# A Nanobody Interface on a Formylmethanofuran Dehydrogenase Subunit E Domain Protein

The target is a formylmethanofuran dehydrogenase subunit E domain-containing protein from Candidatus Bathyarchaeota archaeon.

Target sequence: MLISKFEETINPELLRVLRKARDFHGHMGPFLVIGVRAGLTGLRRLNVERGDLNLHATVWLKYSVPLSCIVDGVQISTGCTYGNKRLAVKDSDEIRVRIESRDGQVDIALHEATLNNLKLQVLGRKVCESELERLAYEIASIDEFELFKIQSGSCTTPISSR

Starting nanobody, numbered sequentially like the target: QVQLVESGGGLVQAGGSLRLSCAASGRTSDIFAVGWFRQAQGKEREFVATIFWRLKHTYYTNSVKGRFTISRDDATNTVYLQMNSLKPEDTAIYYCAAQVNYSGTPSRDEKEYDYWGQGTQVTVSS

A model of the two together, with the target as the first chain:
């Protein structure tokens, strides 16, 4: 395992949050990292800090392991949790994360090619923990704009009732 | 340990195409990324392209974007560099390299690559 070299080269904020997410979640998987990074992207784009009481997060996905691991990542990175009612999870065939503040919102989704390849690696086959961790580190290393499609809106734009 | 064997180099006229192969063997499950580097006579070795082993995300140096394509065949653990629209400036020894040490952003620095092939000559005549 190459954890010490990873720790030397990765953004210190991302590493700190990944450690907390791993401790909370129980292992390091690619969908957990997607959730962490989506949450951090949302906070940065909205220029807000984790745990702001005006933050809300919505995650659209099929609620099943391993896809649902995104939810844990979003909770840890944003402080919007199911328990504090600032996180909602909605059933969908698409994977999308929305982070909202008083001043705006941002929608974050994976590029289709990345998502499809990731699904091929982990769905419909047994994947050992070390392989999941290596996939997670690849996800952690992809440039933000190459990993995510990001769409921003203002606070004057109504959120869809759906 | 990871072993890398390049093939597919040769002489080609400007505007032509070549496909380089890099067959990986040994502990290939340890691979994080495979990159291609090149060294023209009298110059320092330079980054060409890299591919993440599992998700196959790719990065290219600017001078080859749109002309070169890096890819991986999962069944054979072989990485390819498809080189189209070749120019005399592409003449170099091309090296395949494997990174097993994890780094954050895609590594364009040869120091991040742990295992190297012996190189294959590509010569592009005008």
């Amino acid at each position: 395992m190459l954890i010490s070299k990873f720790e030397e080269t990765i953004n210190p904020e991302l590493l700190r949050v990944l450690r907390k997410a791993r401790d909370f979640h129980g292992h390091m998987g690619p969908f957990l990292v997607i959730g962490v990074r989506a949450g951090l992207t949302g906070l940065r784009r909205l220029n807000v800090e984790r745990g702001d009481l005006n933050l809300h997060a919505t995650v659209w996905l099929k609620y099943s392991v391993p896809l649902s691991c995104i939810v844990d990542g979003v909770q840890i990175s944003t402080g919007c949790t199911y328990g504090n009612k600032r996180l909602a999870v909605k059933d969908s065939d698409e994977i999308r994360v929305r982070i909202e503040s008083r001043d705006g919102q941002v929608d974050i989704a994976l590029h289709e090619a990345t998502l499809n390849n990731l699904k091929l690696q982990v769905l419909g086959r047994k994947v050992c923990e070390s392989e999941l961790e290596r996939l997670a580190y690849e996800i952690a290393s992809i440039d933000e704009f190459e990993l995510f499609k990001i769409q921003s809106g203002s606070c004057t734009t109504p959120i869809s009732s759906r | 340990q990871v072993q890398l064997v390049e093939s597919g180099g040769g002489l080609v006229q400007a505007g032509g195409s070549l496909r380089l192969s890099c067959a990986a063997s040994g502990r290939t499950s340890d691979i994080f990324a495979v990159g291609w580097f090149r060294q023209a006579q009298g110059k320092e070795r330079e980054f060409v392209a890299t591919i993440f082993w599992r998700l196959k995300h790719t990065y290219y140096t600017n001078s080859v974007k749109g002309r070169f394509t890096i890819s991986r065949d999962d069944a054979t653990n072989t990485v390819y560099l498809q080189m189209n629209s070749l120019k005399p400036e592409d003449t170099a020894i091309y090296y395949c390299a494997a990174q097993v040490n994890y780094s954050g952003t895609p590594s364009r620095d040869e120091k991040e690559y742990d295992y190297w092939g012996q190189g294959t000559q590509v010569t592009v005549s005008s």

Every structure and every binding outcome below was computed; none was measured in the laboratory.

## CDR2 and its partners in CDR3

The first step took the starting nanobody as its reference, the design that each new variant had to beat. Scoring R54T with G104S suggested poorer binding to the target. In the reference, binder R54, in CDR2, formed salt bridges with target E131 and E138 and packed on R134, L135 and E138, although its charge also sat close to the like charge of R134. Its backbone hydrogen-bonded to E138. T54 kept that backbone bond, added a side-chain hydrogen bond to E138 and packed on Q121 and L135, but threonine has no charge to offer the two glutamates, which may be why the pair lost ground. In CDR3, G104 had made a backbone hydrogen bond to target T9, while S104 made only slight contact with T9, I10 and S141. The two edits were scored together, so the loss cannot be assigned to either. The reference stayed as it was.

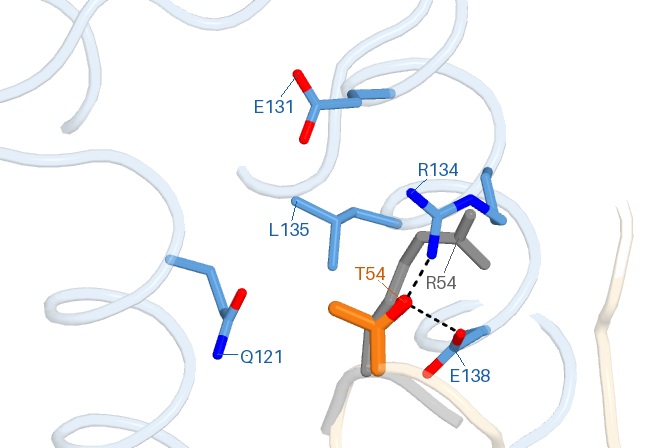
R54T, with the old side chain in gray, the new one in orange and target residues Q121, E131, R134, L135 and E138 in blue. Only one of the repeated predictions is pictured each time, with dashes for its possible hydrogen bonds; the description keeps to bonds found in a majority of the models.

The next step paired F52S in CDR2 with N101D in CDR3. Engineered into the reference, the two edits were predicted to loosen binding to the target. F52 had packed on target E138, S141 and I142; S52 kept only a hydrogen bond to E138. A likely reason is that serine is too small and polar to replace an aromatic ring beside I142. N101 had packed on target K5, and D101 merely came near it, forming no salt bridge despite its opposite charge. The disturbance spread: binder D30 lost its salt bridge with R134, and R54 shifted onto Q121, giving up its packing on R134 and its backbone bond to E138. The reference was unchanged.

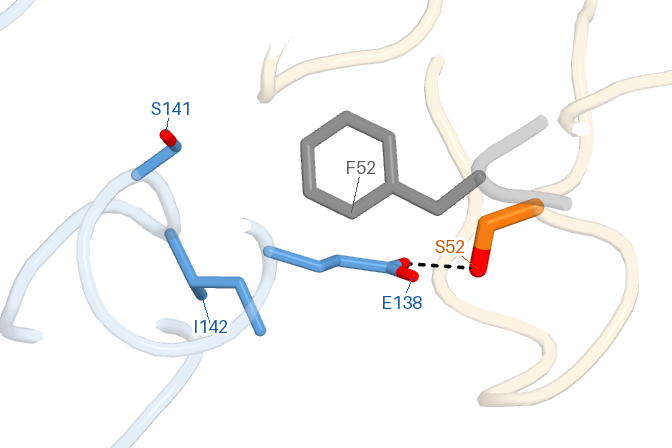
F52S beside target residues E138, S141 and I142.

R54T then came back with a different partner, K56R, also in CDR2. Adding both to the binder should make binding weaker, according to the predictions. T54 made the same contacts as before, on Q121, L135 and E138, again without the salt bridges of R54. Position 56 changed little: lysine and arginine are both positively charged, and each only grazed target N117. Elsewhere, Y102 gained packing on I10 while D30 lost its salt bridge with R134. The missing charge at position 54 is again a plausible cause, though R54T had still not been tested alone. The reference held.

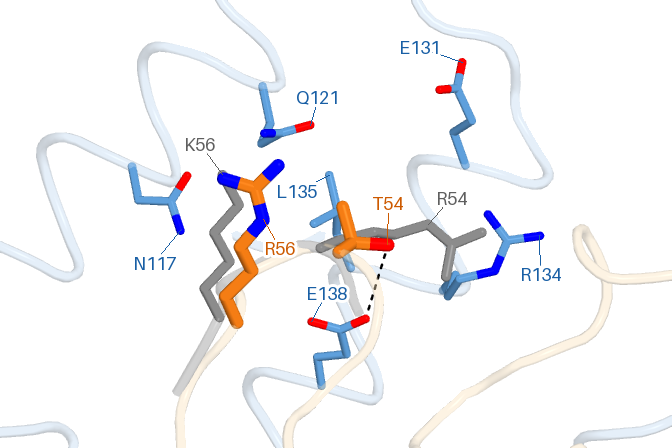
R54T and K56R with target residues N117, Q121, E131, R134, L135 and E138.

## The CDR1 aspartate and the tip of CDR3

Scored next: D30P in CDR1 with N101G in CDR3. Predicted verdict: loss. D30 had formed a salt bridge with target R134. Proline carries no charge, and P30 was left with slight contact to F6 and R134. At position 101, the packing of asparagine on K5 gave way to faint contact between glycine and K5 and F6. Binder D114 picked up a new salt bridge with K5, but H57 lost its packing on E146. Losing the charge at position 30 may have contributed, but the paired edits leave that open. The reference did not move.

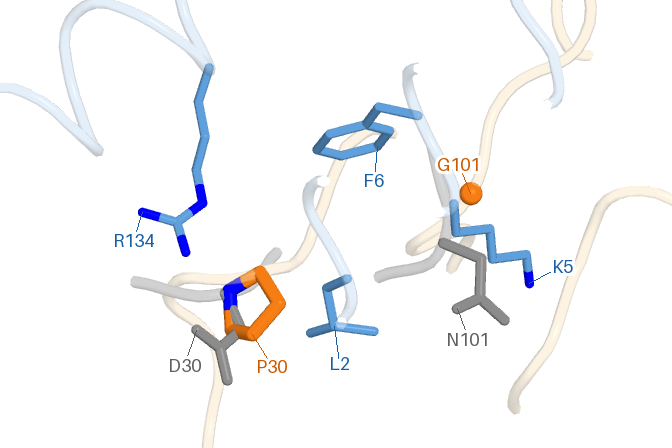
D30P and N101G near target residues L2, K5, F6 and R134.

The following step edited two neighbors in CDR3, N101Q and Y102V. Scoring them suggested better binding to the target, by a plain margin. Q101 packed on K5, just as N101 had. Y102 had packed on target F6 and Y137; V102 still did, and it added backbone-to-backbone hydrogen bonds with L2 and F6. Binder E112 also began to pack on K5. The gain came even though D30 lost its salt bridge with R134, so that bridge does not look indispensable. Valine's smaller side chain may have let the loop sit closer, but the result belongs to the pair. This double variant became the reference.

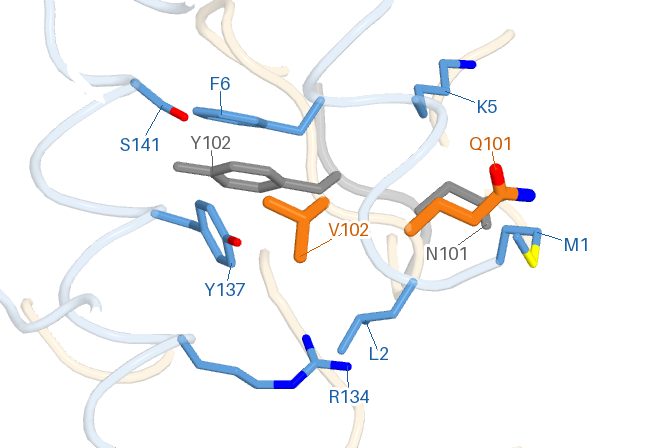
Y102V and N101Q with target residues M1, L2, K5, F6, R134, Y137 and S141.

## The hydrophobic side of CDR2

F52V was tried by itself. Engineered into the new reference, it was predicted to loosen binding to the target by a large margin. F52 packed on E138, S141 and I142, while V52 kept only I142. V102 gained packing on E138, but F32 came off Y137, and R54 lost both its packing on R134 and its backbone bond to E138. Because this edit stood alone, the predicted loss can be traced to it. Valine is hydrophobic, so greasiness alone does not seem to be enough here; the size and aromatic character of the side chain probably matter too. The reference was kept.

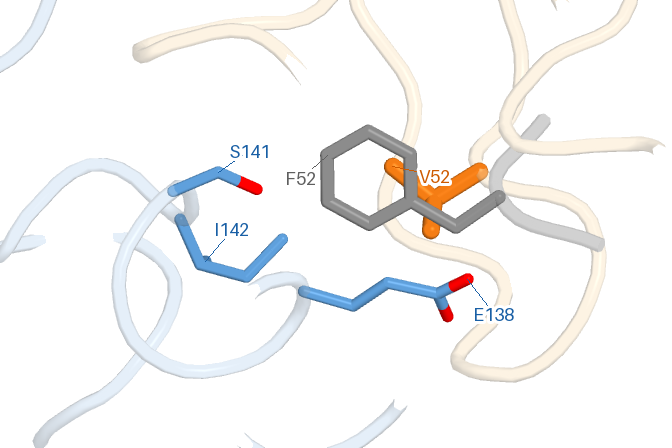
F52V beside target residues E138, S141 and I142.

The next pair was R54K and L55F, side by side in CDR2. Adding them should make binding much weaker, by prediction. In this reference, R54 packed on R134 and L135 and kept its backbone bond to E138, but its salt bridges were no longer seen. K54 formed a salt bridge with E131, packed on L135 and kept the backbone bond. L55 packed on target N117, L118, L135, E138 and I139, with backbone hydrogen bonds to N117 and E138. F55 packed on the same five residues but lost the bond to N117. Phenylalanine is bulkier than leucine and may fit this patch poorly, yet the contacts do not account for so large a drop. The reference stood.

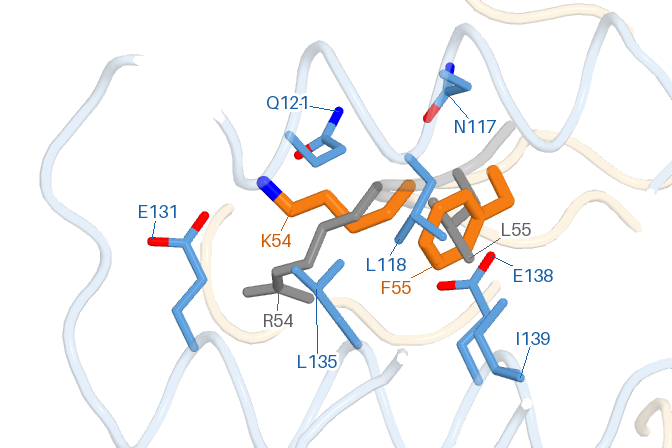
L55F and R54K with target residues N117, L118, Q121, E131, L135, E138 and I139.

## The CDR3 stem and the centers of the loops

Scored: S103G with R108S, both in CDR3. Predicted verdict: a large loss. The backbone hydrogen bond from position 103 to target S141 survived the change to glycine. R108 had been only close to target D143, and S108 lost even that. Elsewhere, L55 stopped packing on E138, and R54 moved away from the like charge of R134. Removing a positive charge near an aspartate may have hurt, but these modest changes do not explain the size of the loss. The reference remained.

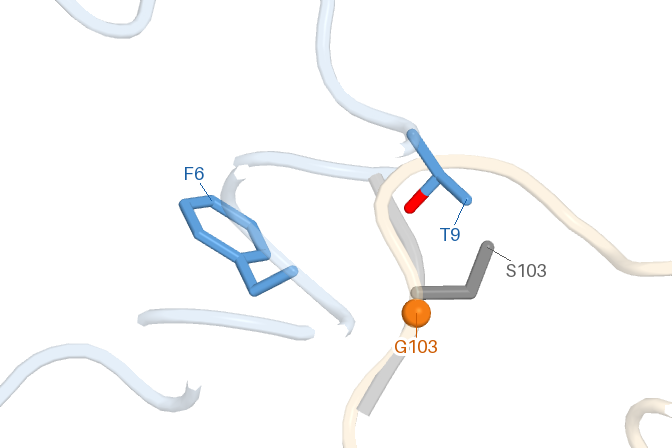
S103G near target residues F6 and T9.

The next step combined D30N in CDR1 with L55G in CDR2. Scoring the pair suggested far poorer binding to the target. In the reference, D30 made a backbone hydrogen bond to R134, and L55 filled its patch around N117, L118, L135, E138 and I139. The model could not place either new residue reliably, so there are no new contacts to compare. Glycine has no side chain to cover that patch, which is a reasonable suspicion for the loss, though D30N was present too. The reference was retained.

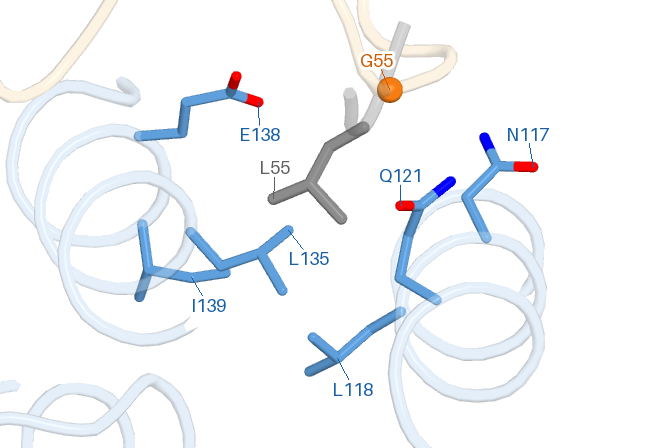
L55G, laid onto the earlier design's pose, with target residues N117, L118, Q121, L135, E138 and I139.

H57F in CDR2 and G104Y in CDR3 followed. Engineered into the reference together, they were predicted to loosen binding greatly. F57 kept the packing of H57 on I142 and E146 and added T114. Y104 packed on L15, L18 and Y137, but the backbone bond of G104 to T9 was gone, as was the one from L55 to N117. More packing therefore did not mean a better score. Tyrosine is far larger than glycine and may have pushed the loop out of place; the pairing prevents a firmer statement. The reference was not replaced.

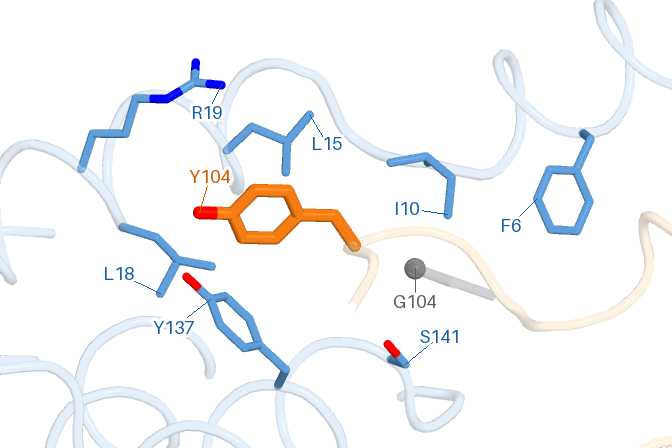
G104Y with target residues F6, I10, L15, L18, R19, Y137 and S141.

Next came R54S in CDR2 with S103P in CDR3. Adding them should make binding weaker, the predictions say. S54 made only slight contact with Q121, L135 and E138, losing the packing of R54 and its backbone bond to E138. P103 kept the backbone bond to S141. Serine is short and uncharged, so it probably cannot cover the surface that arginine did, though proline's share is unknown. The reference carried on.

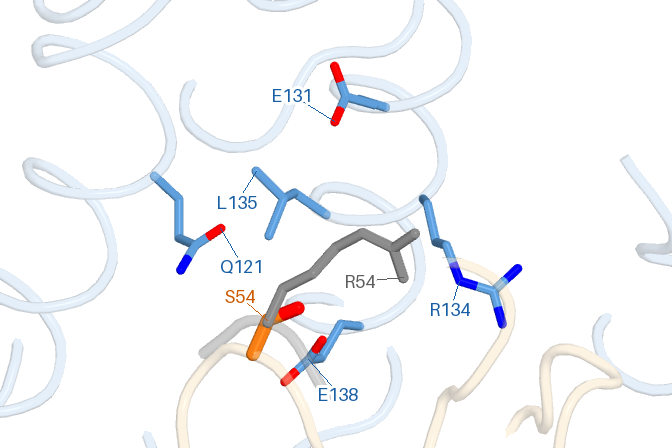
R54S with target residues Q121, E131, R134, L135 and E138.

S103A was scored alone. Predicted verdict: neutral. A103 preserved the backbone bond to S141, and the only listed loss was L55's packing on E138. The serine side chain had no listed contact of its own, so removing its hydroxyl probably cost little. With no gain to justify a change, the reference kept its serine.

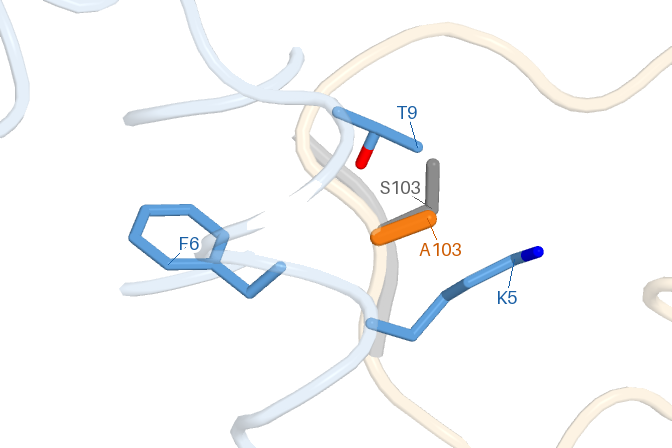
S103A near target residues K5, F6 and T9.

## Ring size at positions 102 and 52

V102F and E112D were combined in CDR3. Scoring them suggested far poorer binding to the target. F102 packed on F6, Y137 and S141, but the backbone bonds of V102 with L2 and F6 disappeared. E112 had packed on K5, and the shorter D112 hardly reached it. D30 regained a salt bridge with R134 and F32 gained packing on L2 and R134, while F32 left E138 and S103 lost its backbone bond to S141. The bulk of phenylalanine may have disturbed the loop, but E112D shares the result. The reference persisted.

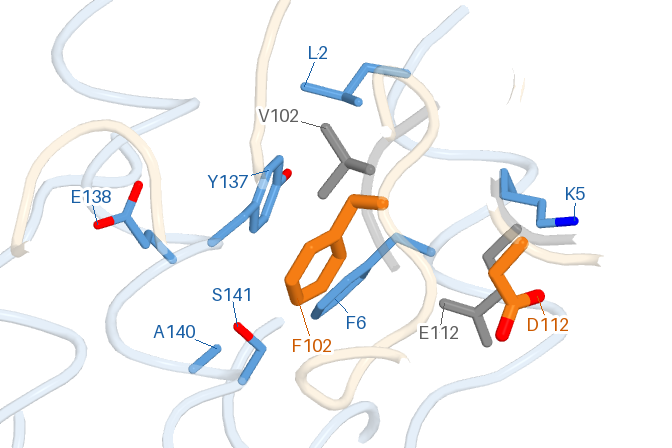
V102F and E112D with target residues L2, K5, F6, Y137, E138, A140 and S141.

Position 52 was then revisited with F52Y alone. Engineered into the reference, it was predicted to tighten binding plainly. Y52 still packed on E138 and I142, and its packing on S141 was replaced by a hydrogen bond. S103 lost its own backbone bond to S141, evidently a tolerable price. Tyrosine keeps the aromatic ring and adds a polar hydroxyl, which likely suits a spot where a hydrophobic residue and a serine lie together. The variant with Y52 became the reference.

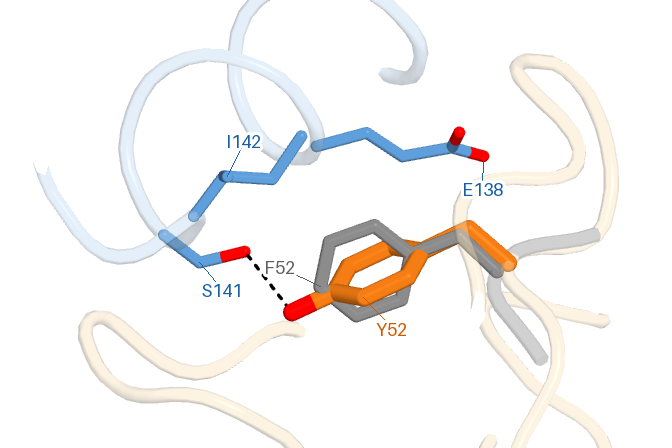
F52Y beside target residues E138, S141 and I142.

## The leucine patch and the target's D143

L55H in CDR2 was joined with G104K in CDR3. Adding them should make binding much weaker, by prediction. L55 had its usual packing and two backbone bonds, and G104 its backbone bond to T9. Neither replacement could be positioned with confidence, so the new contacts cannot be read. Histidine is more polar than leucine and probably suits L118, L135 and I139 less well, but G104K may be equally responsible. The reference stayed.

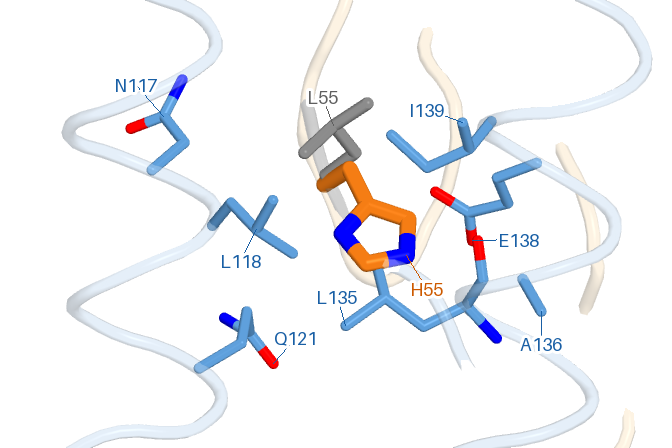
L55H, laid onto the earlier design's pose, with target residues N117, L118, Q121, L135, A136, E138 and I139.

R108L was tried singly. Predicted verdict: loss. In this reference, R108 in CDR3 formed a salt bridge with target D143; L108 held no lasting contact with the target. Leucine cannot pair with a negative charge, which is the likeliest reason. The arginine was kept, and so was the reference.

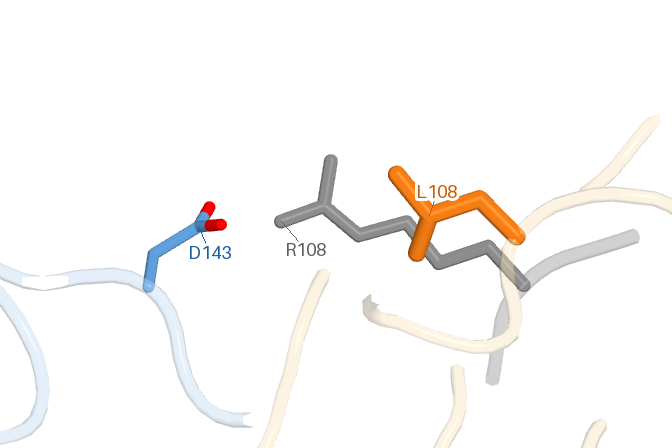
R108L near target residue D143.

## The finished interface

The best design overall was the one carrying N101Q, Y102V and F52Y, predicted to bind far better than the starting nanobody.

Final nanobody: QVQLVESGGGLVQAGGSLRLSCAASGRTSDIFAVGWFRQAQGKEREFVATIYWRLKHTYYTNSVKGRFTISRDDATNTVYLQMNSLKPEDTAIYYCAAQVQVSGTPSRDEKEYDYWGQGTQVTVSS

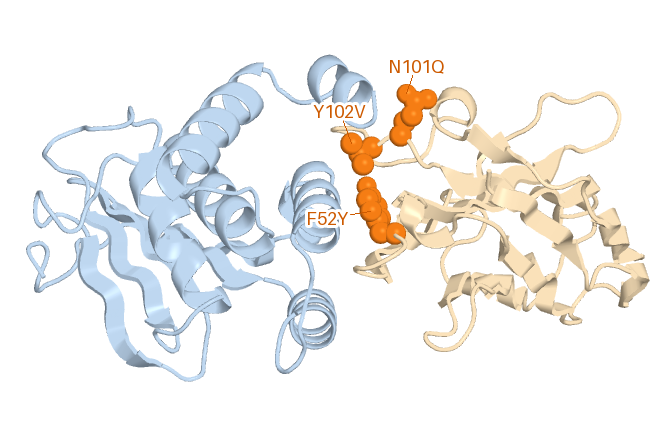
The whole final complex, with the target in pale blue, the binder in pale orange and the side chains that differ from the start as orange spheres.

## What this target wants from a binder

The predictions favor an aromatic side chain at binder position 52, against target E138, S141 and I142. Tyrosine did better than phenylalanine, and valine, tested alone, did much worse. Serine also lost, though in a pair.

Leucine is favored at 55, over N117, L118, L135, E138 and I139. Phenylalanine, glycine and histidine all came with large losses, but always alongside another edit. Arginine is likewise favored at 54, near E131, L135 and E138: threonine, lysine and serine all appeared in losing pairs. Lysine's case suggests that charge alone may not suffice, though L55F clouds it.

In CDR3, arginine at 108 suits D143, and losing its charge is best avoided. Valine at 102, beside F6 and Y137, belonged to a winning pair with Q101, whereas phenylalanine there belonged to a losing one. Glycine at 104, next to T9, is the cautious choice, since serine, tyrosine and lysine all accompanied losses. Position 103 looks more forgiving, as alanine scored about the same as serine.

The role of D30 is less certain: both replacements lost in pairs, yet the design improved without its salt bridge to R134. The broader lesson is to match size and chemistry to each patch, and not to count new contacts as proof of better binding.